# Shaping a Minibinder Against a DUF3562 Protein

The target, a DUF3562 domain-containing protein from Phytohabitans: MTSEQDRPLIDEELREQFAVDHLKQALTSDFDDHPATEVEQAVEDAREQYADAPVRDFVPNLVERDARDRLKESG

The starting binder, 79 residues long: SSESKGKYSKKAVIEVLEGAIVALEDGMDFETVLRKLESASPNGPELRTVLEEMKKNPDPEKAKEILERFIKRLKAELQ

Predicted structure:
């Protein structure tokens, strides 16, 4: 990994991570009958499903849908 | 072939279209969804066709119908 290529990858990762962090907070509030750690794990499991997606623009939206589905099934 | 190697796979296009539907359902602004799809369209010719149909009638409910139709078609092509 070269230093001149780090900026675009870091910016994309930071934006996506910020969206993921916000999602975890929102879902912890929505699924307050689940431990926060289970909510966080559901989000991370959903993220893994899209880890290789070449277009990242809607990944947080897909992760939210899938994480919500996982939490509804476990509740 | 080398001409098609820079293009998104059908799976990747389906993910983009599904994501756009979820974004619309979550209340993302229609023009914002269009802008994100336009950003992806240079590598996805199916996305260009979807964009053209969505622009003809800028209505979020019509947009979801268009997206669902293309997703169904692409999934059938993947088997």
């Amino acid at each position: 990994m070269t230093s001149e290529q780090d900026r675009p990858l870091i910016d994309e990762e930071l934006r996506e991570q910020f969206a993921v962090d916000h999602l975890k907070q929102a879902l912890t509030s929505d699924f307050d009958d689940h431990p926060a750690t289970e909510v966080e794990q559901a989000v991370e499991d959903a993220r893994e499903q899209y880890a290789d997606a070449p277009v990242r623009d809607f990944v947080p939206n897909l992760v939210e849908r899938d994480a919500r589905d996982r939490l509804k099934e476990s509740g | 072939s080398s001409e098609s190697k820079g293009k998104y796979s059908k799976k990747a296009v389906i993910e983009v279209l599904e994501g756009a539907i979820v974004a619309l359902e979550d209340g993302m602004d229609f023009e914002t969804v269009l802008r994100k799809l336009e950003s992806a369209s240079p590598n996805g010719p199916e996305l260009r066709t979807v964009l053209e149909e969505m622009k003809k009638n800028p209505d979020p409910e019509k947009a979801k119908e268009i997206l669902e139709r293309f997703i169904k078609r692409l999934k059938a092509e993947l088997q």

The target's site combines loop residues A53, P54, V55, D57 and F58 with helical residues Y50, N61, L62, E64 and R65. The binder faces it mainly with helices 1 and 2. Every structure and binding verdict here is computed from a model, not measured.

## The periphery and early helix 1

Step 1 changes G to H at position 6, in a binder loop, and N to R at position 43, in helix 2. Neither original residue has a steady target contact. With these mutations, the predicted verdict for binding is essentially no change. The new side chains also find no lasting partner, and although binder A40 loses contact with target V55, the effect appears small. The starting design remains the current lead.

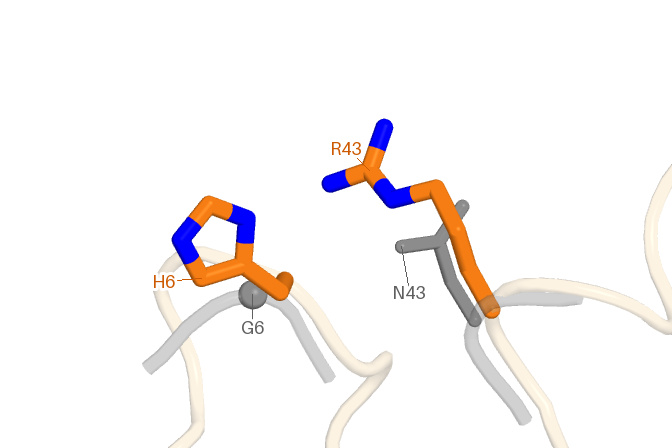
G to H at position 6 and N to R at position 43, with old side chains gray and new ones orange; target residues, blue in other close-ups, are too distant to appear. These views use one predicted model apiece and draw its polar contacts as dashes; the text goes by what most predictions agree on, which may be fewer bonds.

Step 2 changes Y to F at position 8, A to L at position 12 and E to S at position 15. Binder Y8 rests on the target's P54 and V55, A12 on its P54, and E15 on its Y50. Binding-wise, the variant is predicted to be severely impaired, and it is dropped. No reliable bound arrangement emerges, so the contacts cannot identify a cause.

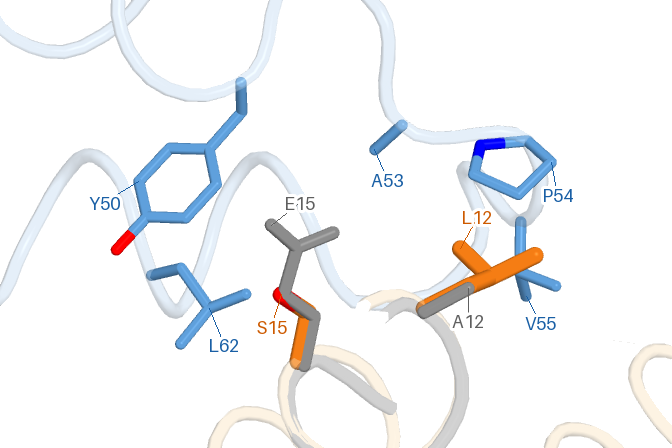
E to S at position 15 and A to L at position 12, overlaid on the earlier pose beside target Y50, P54 and V55.

Step 3 changes A to D at position 12, E to R at position 15 and V to S at position 33. The first two originals touch target P54 and Y50 respectively, while the third grazes target F58. The variant is predicted to engage the target about as strongly as the current lead, which stays. Binder D12 still meets target P54, and R15 lies against target Y50 and A53 and pairs with target D52. Hydrogen bonds to target D57 appear, but a salt bridge to target R65 and a contact with target V55 vanish, so gains may cancel losses.

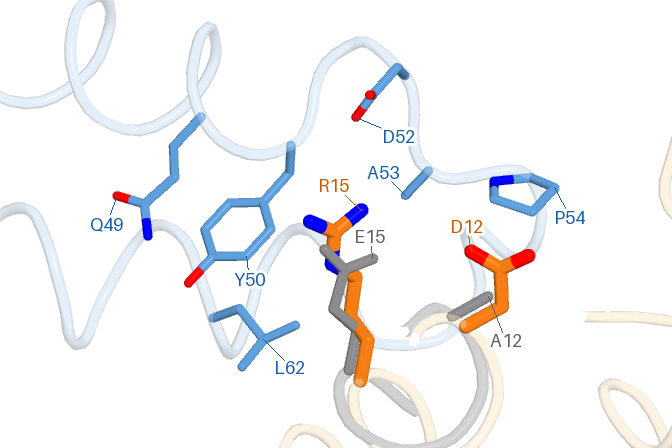
E to R at position 15 and A to D at position 12, near target Y50, D52, A53 and P54.

Step 4 changes S to L at position 4, a loop residue with no regular target partner. Swapping in leucine is expected to leave an equally good binder. It makes no lasting contact either and is not kept.

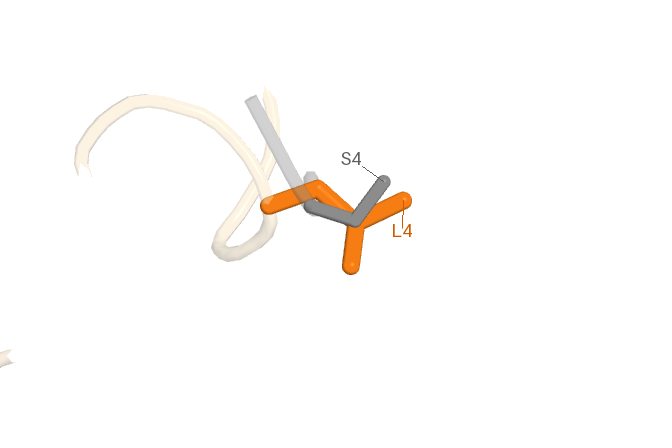
S to L at position 4, with no target residue near enough to draw.

## Around the target's V55, D57 and F58

Step 5 changes G to L at position 19, V to M at position 33 and K to E at position 36. Binder G19 brushes target F58, N61 and L62, V33 grazes target F58, and K36 lies against target D57 and F58. With these mutations, the predicted verdict is severe impairment, and the current lead stands. The model finds no convincing complex. Leucine may crowd the interface, or glutamate may repel target D57, but neither effect is isolated.

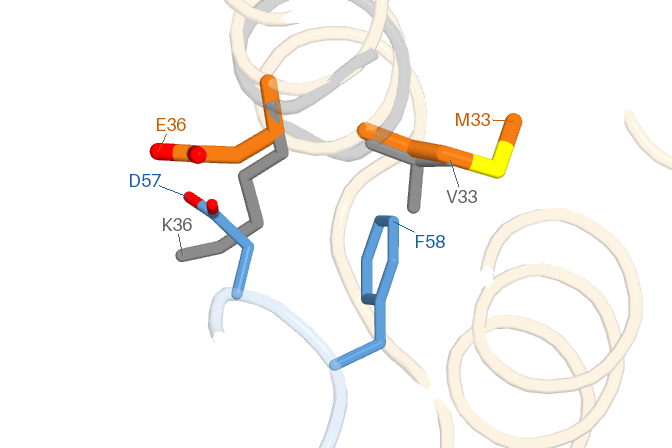
K to E at position 36 and V to M at position 33, overlaid on the earlier pose beside target D57 and F58.

Step 6 changes V to G at position 16, K to R at position 36 and A to Y at position 40. Between them, the originals cover target V55, D57 and F58. Predicted binding is greatly impaired, and the variant is discarded. Its placement on the target is uncertain. Glycine removes a hydrophobic side chain and may loosen helix 1, though the two larger replacements could also contribute.

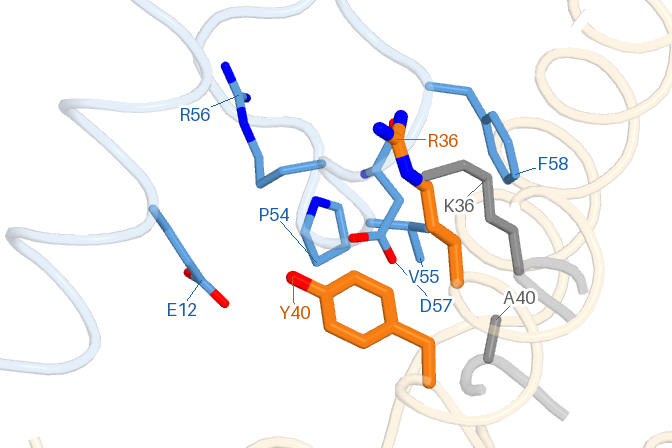
K to R at position 36 and A to Y at position 40, near target V55, R56, D57 and F58.

Step 7 changes A to P at position 23, where helix 1 meets target F58. The variant is predicted to engage far less strongly than the current lead and is set aside. No dependable binding geometry remains, plausibly because proline, lacking a backbone amide hydrogen, disrupts the helix.

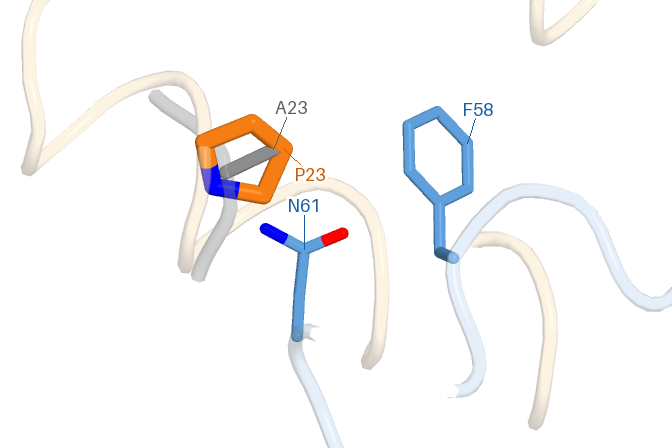
A to P at position 23, overlaid on the earlier pose beside target F58 and N61.

Step 8 changes A to F at position 12 and A to V at position 20. These alanines touch target P54 and F58 respectively. Swapping in the pair leaves a binder predicted to be weaker, so neither is kept. Both replacements retain those partners, but binder L37 loses target F58. Added bulk may shift the fit, though either mutation could be responsible.

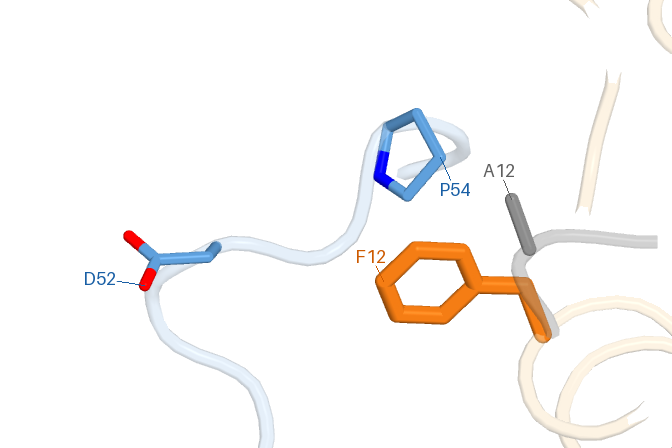
A to F at position 12, near target D52 and P54.

Step 9 changes A to H at position 40 and A to R at position 76. Binder A40 touches target V55, while A76, in helix 4, has no steady partner. With these mutations, the predicted verdict is improvement, and the variant becomes the current lead. H40 keeps the old contact and also meets target D57, forming a hydrogen bond. Elsewhere, binder D26 gains a hydrogen bond to target N61, and binder M28 reaches target F58. Since R76 stays unengaged, histidine is the likelier contributor, although it is not tested alone.

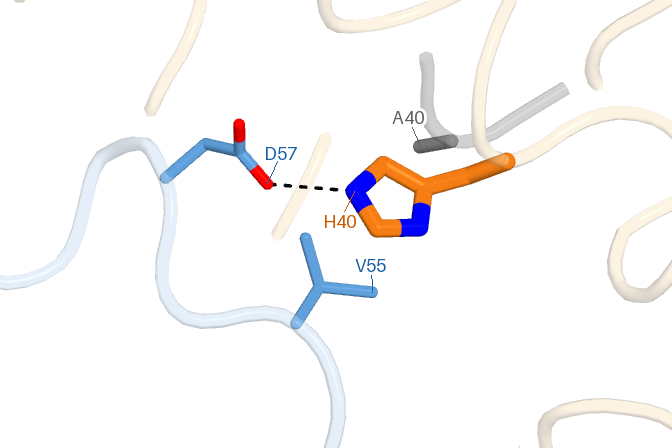
A to H at position 40, near target V55 and D57.

Step 10 changes D to S at position 26 and M to Q at position 28. Binder D26 bonds to target N61 but sits near the similarly charged target E64, and M28 leans on target F58. Binding-wise, the variant is predicted to be about unchanged, and it is not adopted. Both new residues only skim the target, and binder K36 loses a salt bridge to target D57. Reduced repulsion may offset these losses.

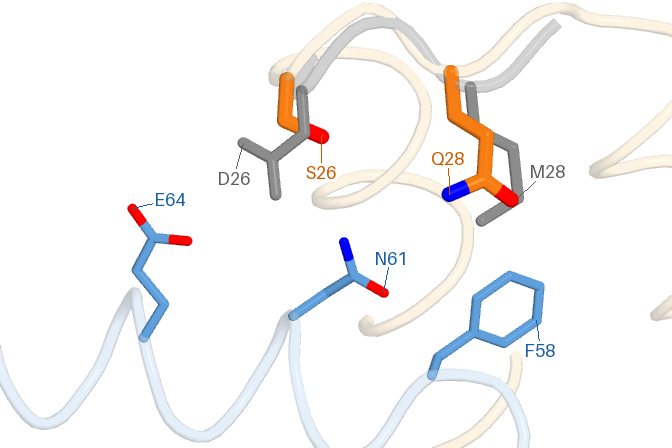
M to Q at position 28 and D to S at position 26, near target F58, N61 and E64.

Step 11 changes G to A at position 19 and K to H at position 36. Binder G19 grazes target F58 and L62, while K36 lies along target F58 and forms a salt bridge with target D57. The variant is predicted to engage much less strongly than the current lead, which stays. No trustworthy complex results. Crowding at position 19 and loss of lysine's charge and reach are both plausible causes.

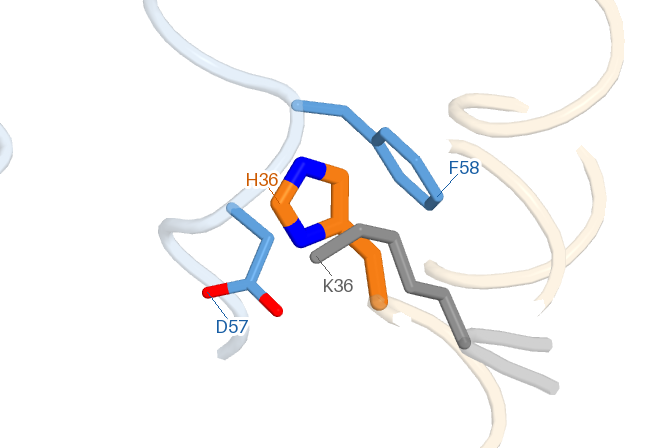
K to H at position 36, near target D57 and F58.

## Along binder helices 1 and 2

Step 12 changes E to Q at position 15, S to K at position 39 and N to R at position 43. Binder E15 now only brushes target Y50, A53 and L62, and the other two lack steady contacts. Swapping in all three gives a binder predicted to be stronger, and they are carried forward. Q15 settles against target Y50 and L62, K39 forms a salt bridge with target D57, and R43 remains unengaged. A neutral amide may suit that hydrophobic patch, and lysine complements the acid, but their shares cannot be separated.

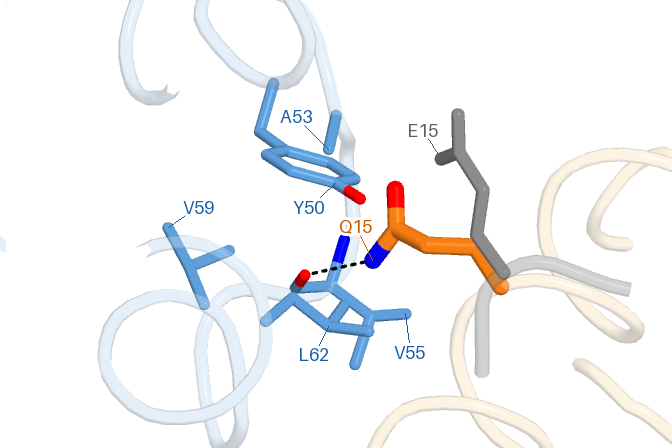
E to Q at position 15, near target Y50, A53 and L62.

Step 13 changes G to H at position 6 and V to F at position 16. The glycine has no regular partner, and the valine touches target V55 and F58. With these mutations, the predicted verdict is no appreciable change, so the current lead stands. H6 stays unengaged and F16 meets the same partners as valine, suggesting that extra bulk is tolerated but adds little.

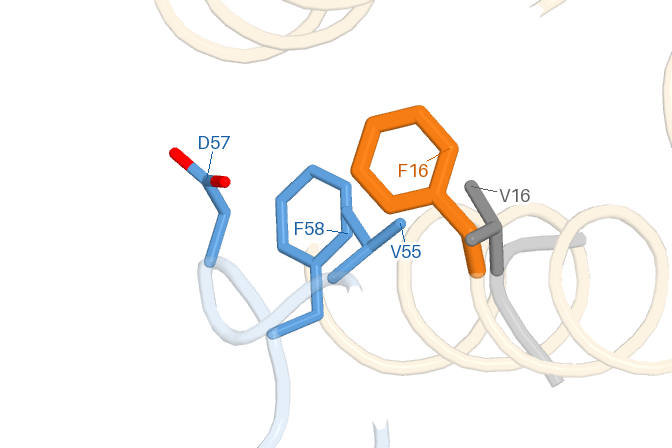
V to F at position 16, near target V55, D57 and F58.

Step 14 changes A to Y at position 23, whose alanine sits against target F58. Predicted binding is severely impaired, and alanine stays. Tyrosine touches target F58 and N61 and hydrogen bonds to the backbone of target D57. However, binder A20, D26 and K36 lose interactions with target F58, N61 and D57 respectively. The large ring probably makes its contacts by displacing its neighbors.

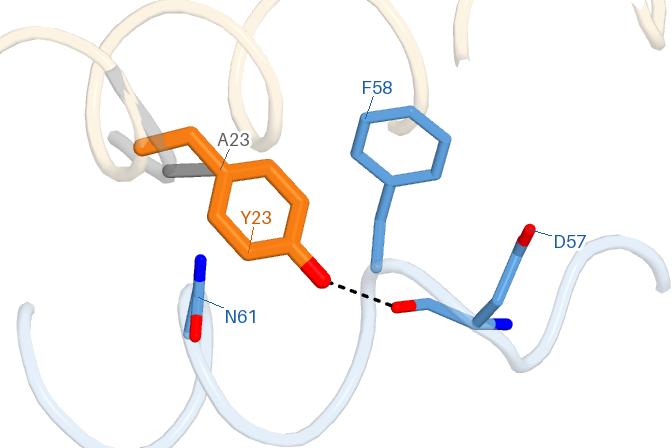
A to Y at position 23, near target D57, F58 and N61.

Step 15 changes only G to H at position 6, in the loop before helix 1, where glycine lacks a steady partner. The variant is predicted to engage about as strongly as the current lead. Histidine again finds no lasting contact and is not kept.

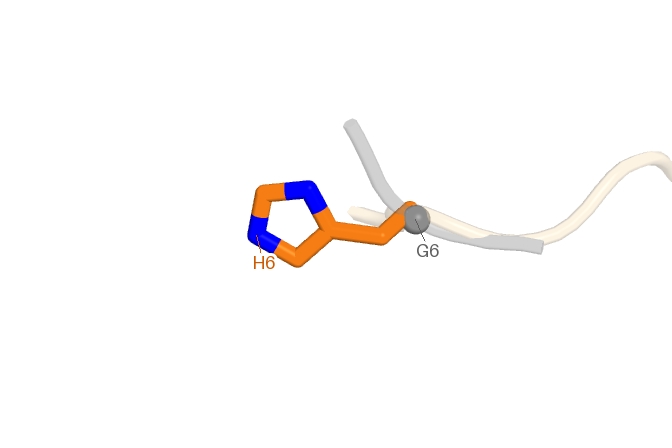
G to H at position 6, with no target residue near enough to draw.

## Facing the target's N61, L62 and R65

Step 16 changes V to Y at position 22, where valine touches target N61 and R65. Swapping in tyrosine is expected to give a stronger binder, which becomes the current lead. Y22 keeps both partners, adds target L62 and makes a backbone hydrogen bond with target R65, which also gains a salt bridge from binder E25. The ring probably covers this helical surface more fully.

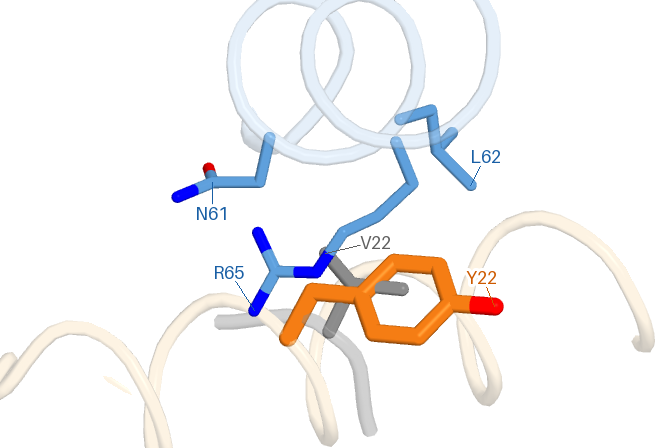
V to Y at position 22, near target N61, L62 and R65.

Step 17 changes Y to F at position 22, removing the hydroxyl from the ring lying on target N61, L62 and R65. With this mutation, the predicted verdict is little change, and tyrosine stays. Phenylalanine keeps the packing without the hydrogen bond, suggesting that the ring supplies most of the benefit.

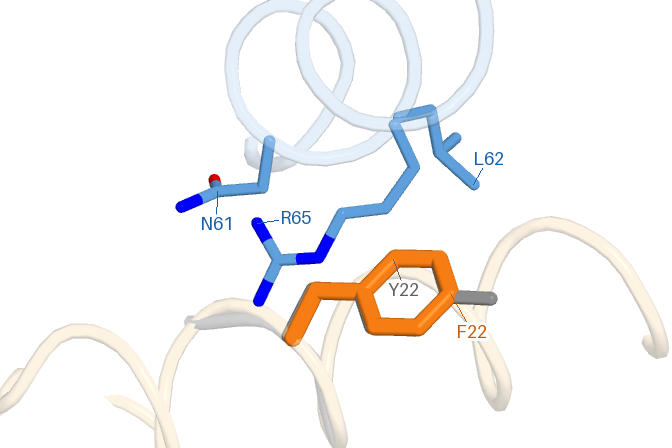
Y to F at position 22, near target N61, L62 and R65.

## The whole interface

The best design carries Q15, Y22, K39, H40, R43 and R76 from steps 9, 12 and 16. Its interface is confidently modeled, and its predicted binding is far better than that of the start.

Its sequence: SSESKGKYSKKAVIQVLEGAIYALEDGMDFETVLRKLEKHSPRGPELRTVLEEMKKNPDPEKAKEILERFIKRLKRELQ

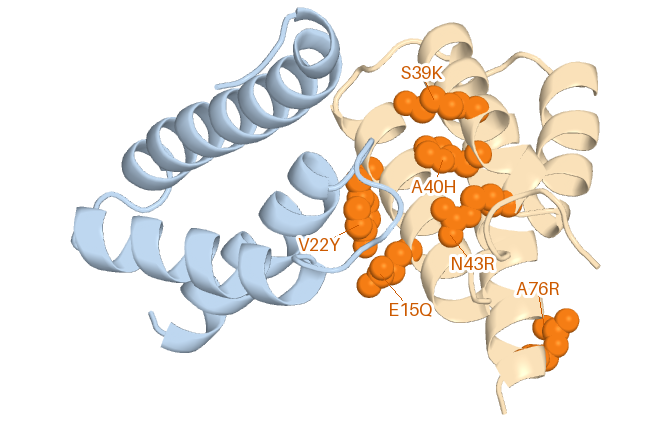
The final complex, with the target pale blue, the binder pale orange and the side chains that differ from the start as orange spheres.

The predictions favor a close hydrophobic fit around the target's loop. Binder Y8, A12 and V16 cover target P54 and V55, while binder V16, A20, A23, M28 and L37 surround target F58. Target D57 is best served by positive charges and hydrogen bonding, here from binder K36, K39 and H40. Against the target's helices, the favored design places neutral Q15 on target Y50, an aromatic ring at position 22, and acidic E25 and D26 near target R65.

The predictions argue against proline or a bulky ring at binder position 23. Less certainly, because these mutations come in groups, they discourage enlarging binder G19 or A20, removing the side chain of V16, or replacing K36. Mutations at positions 4 and 6 offer no predicted gain.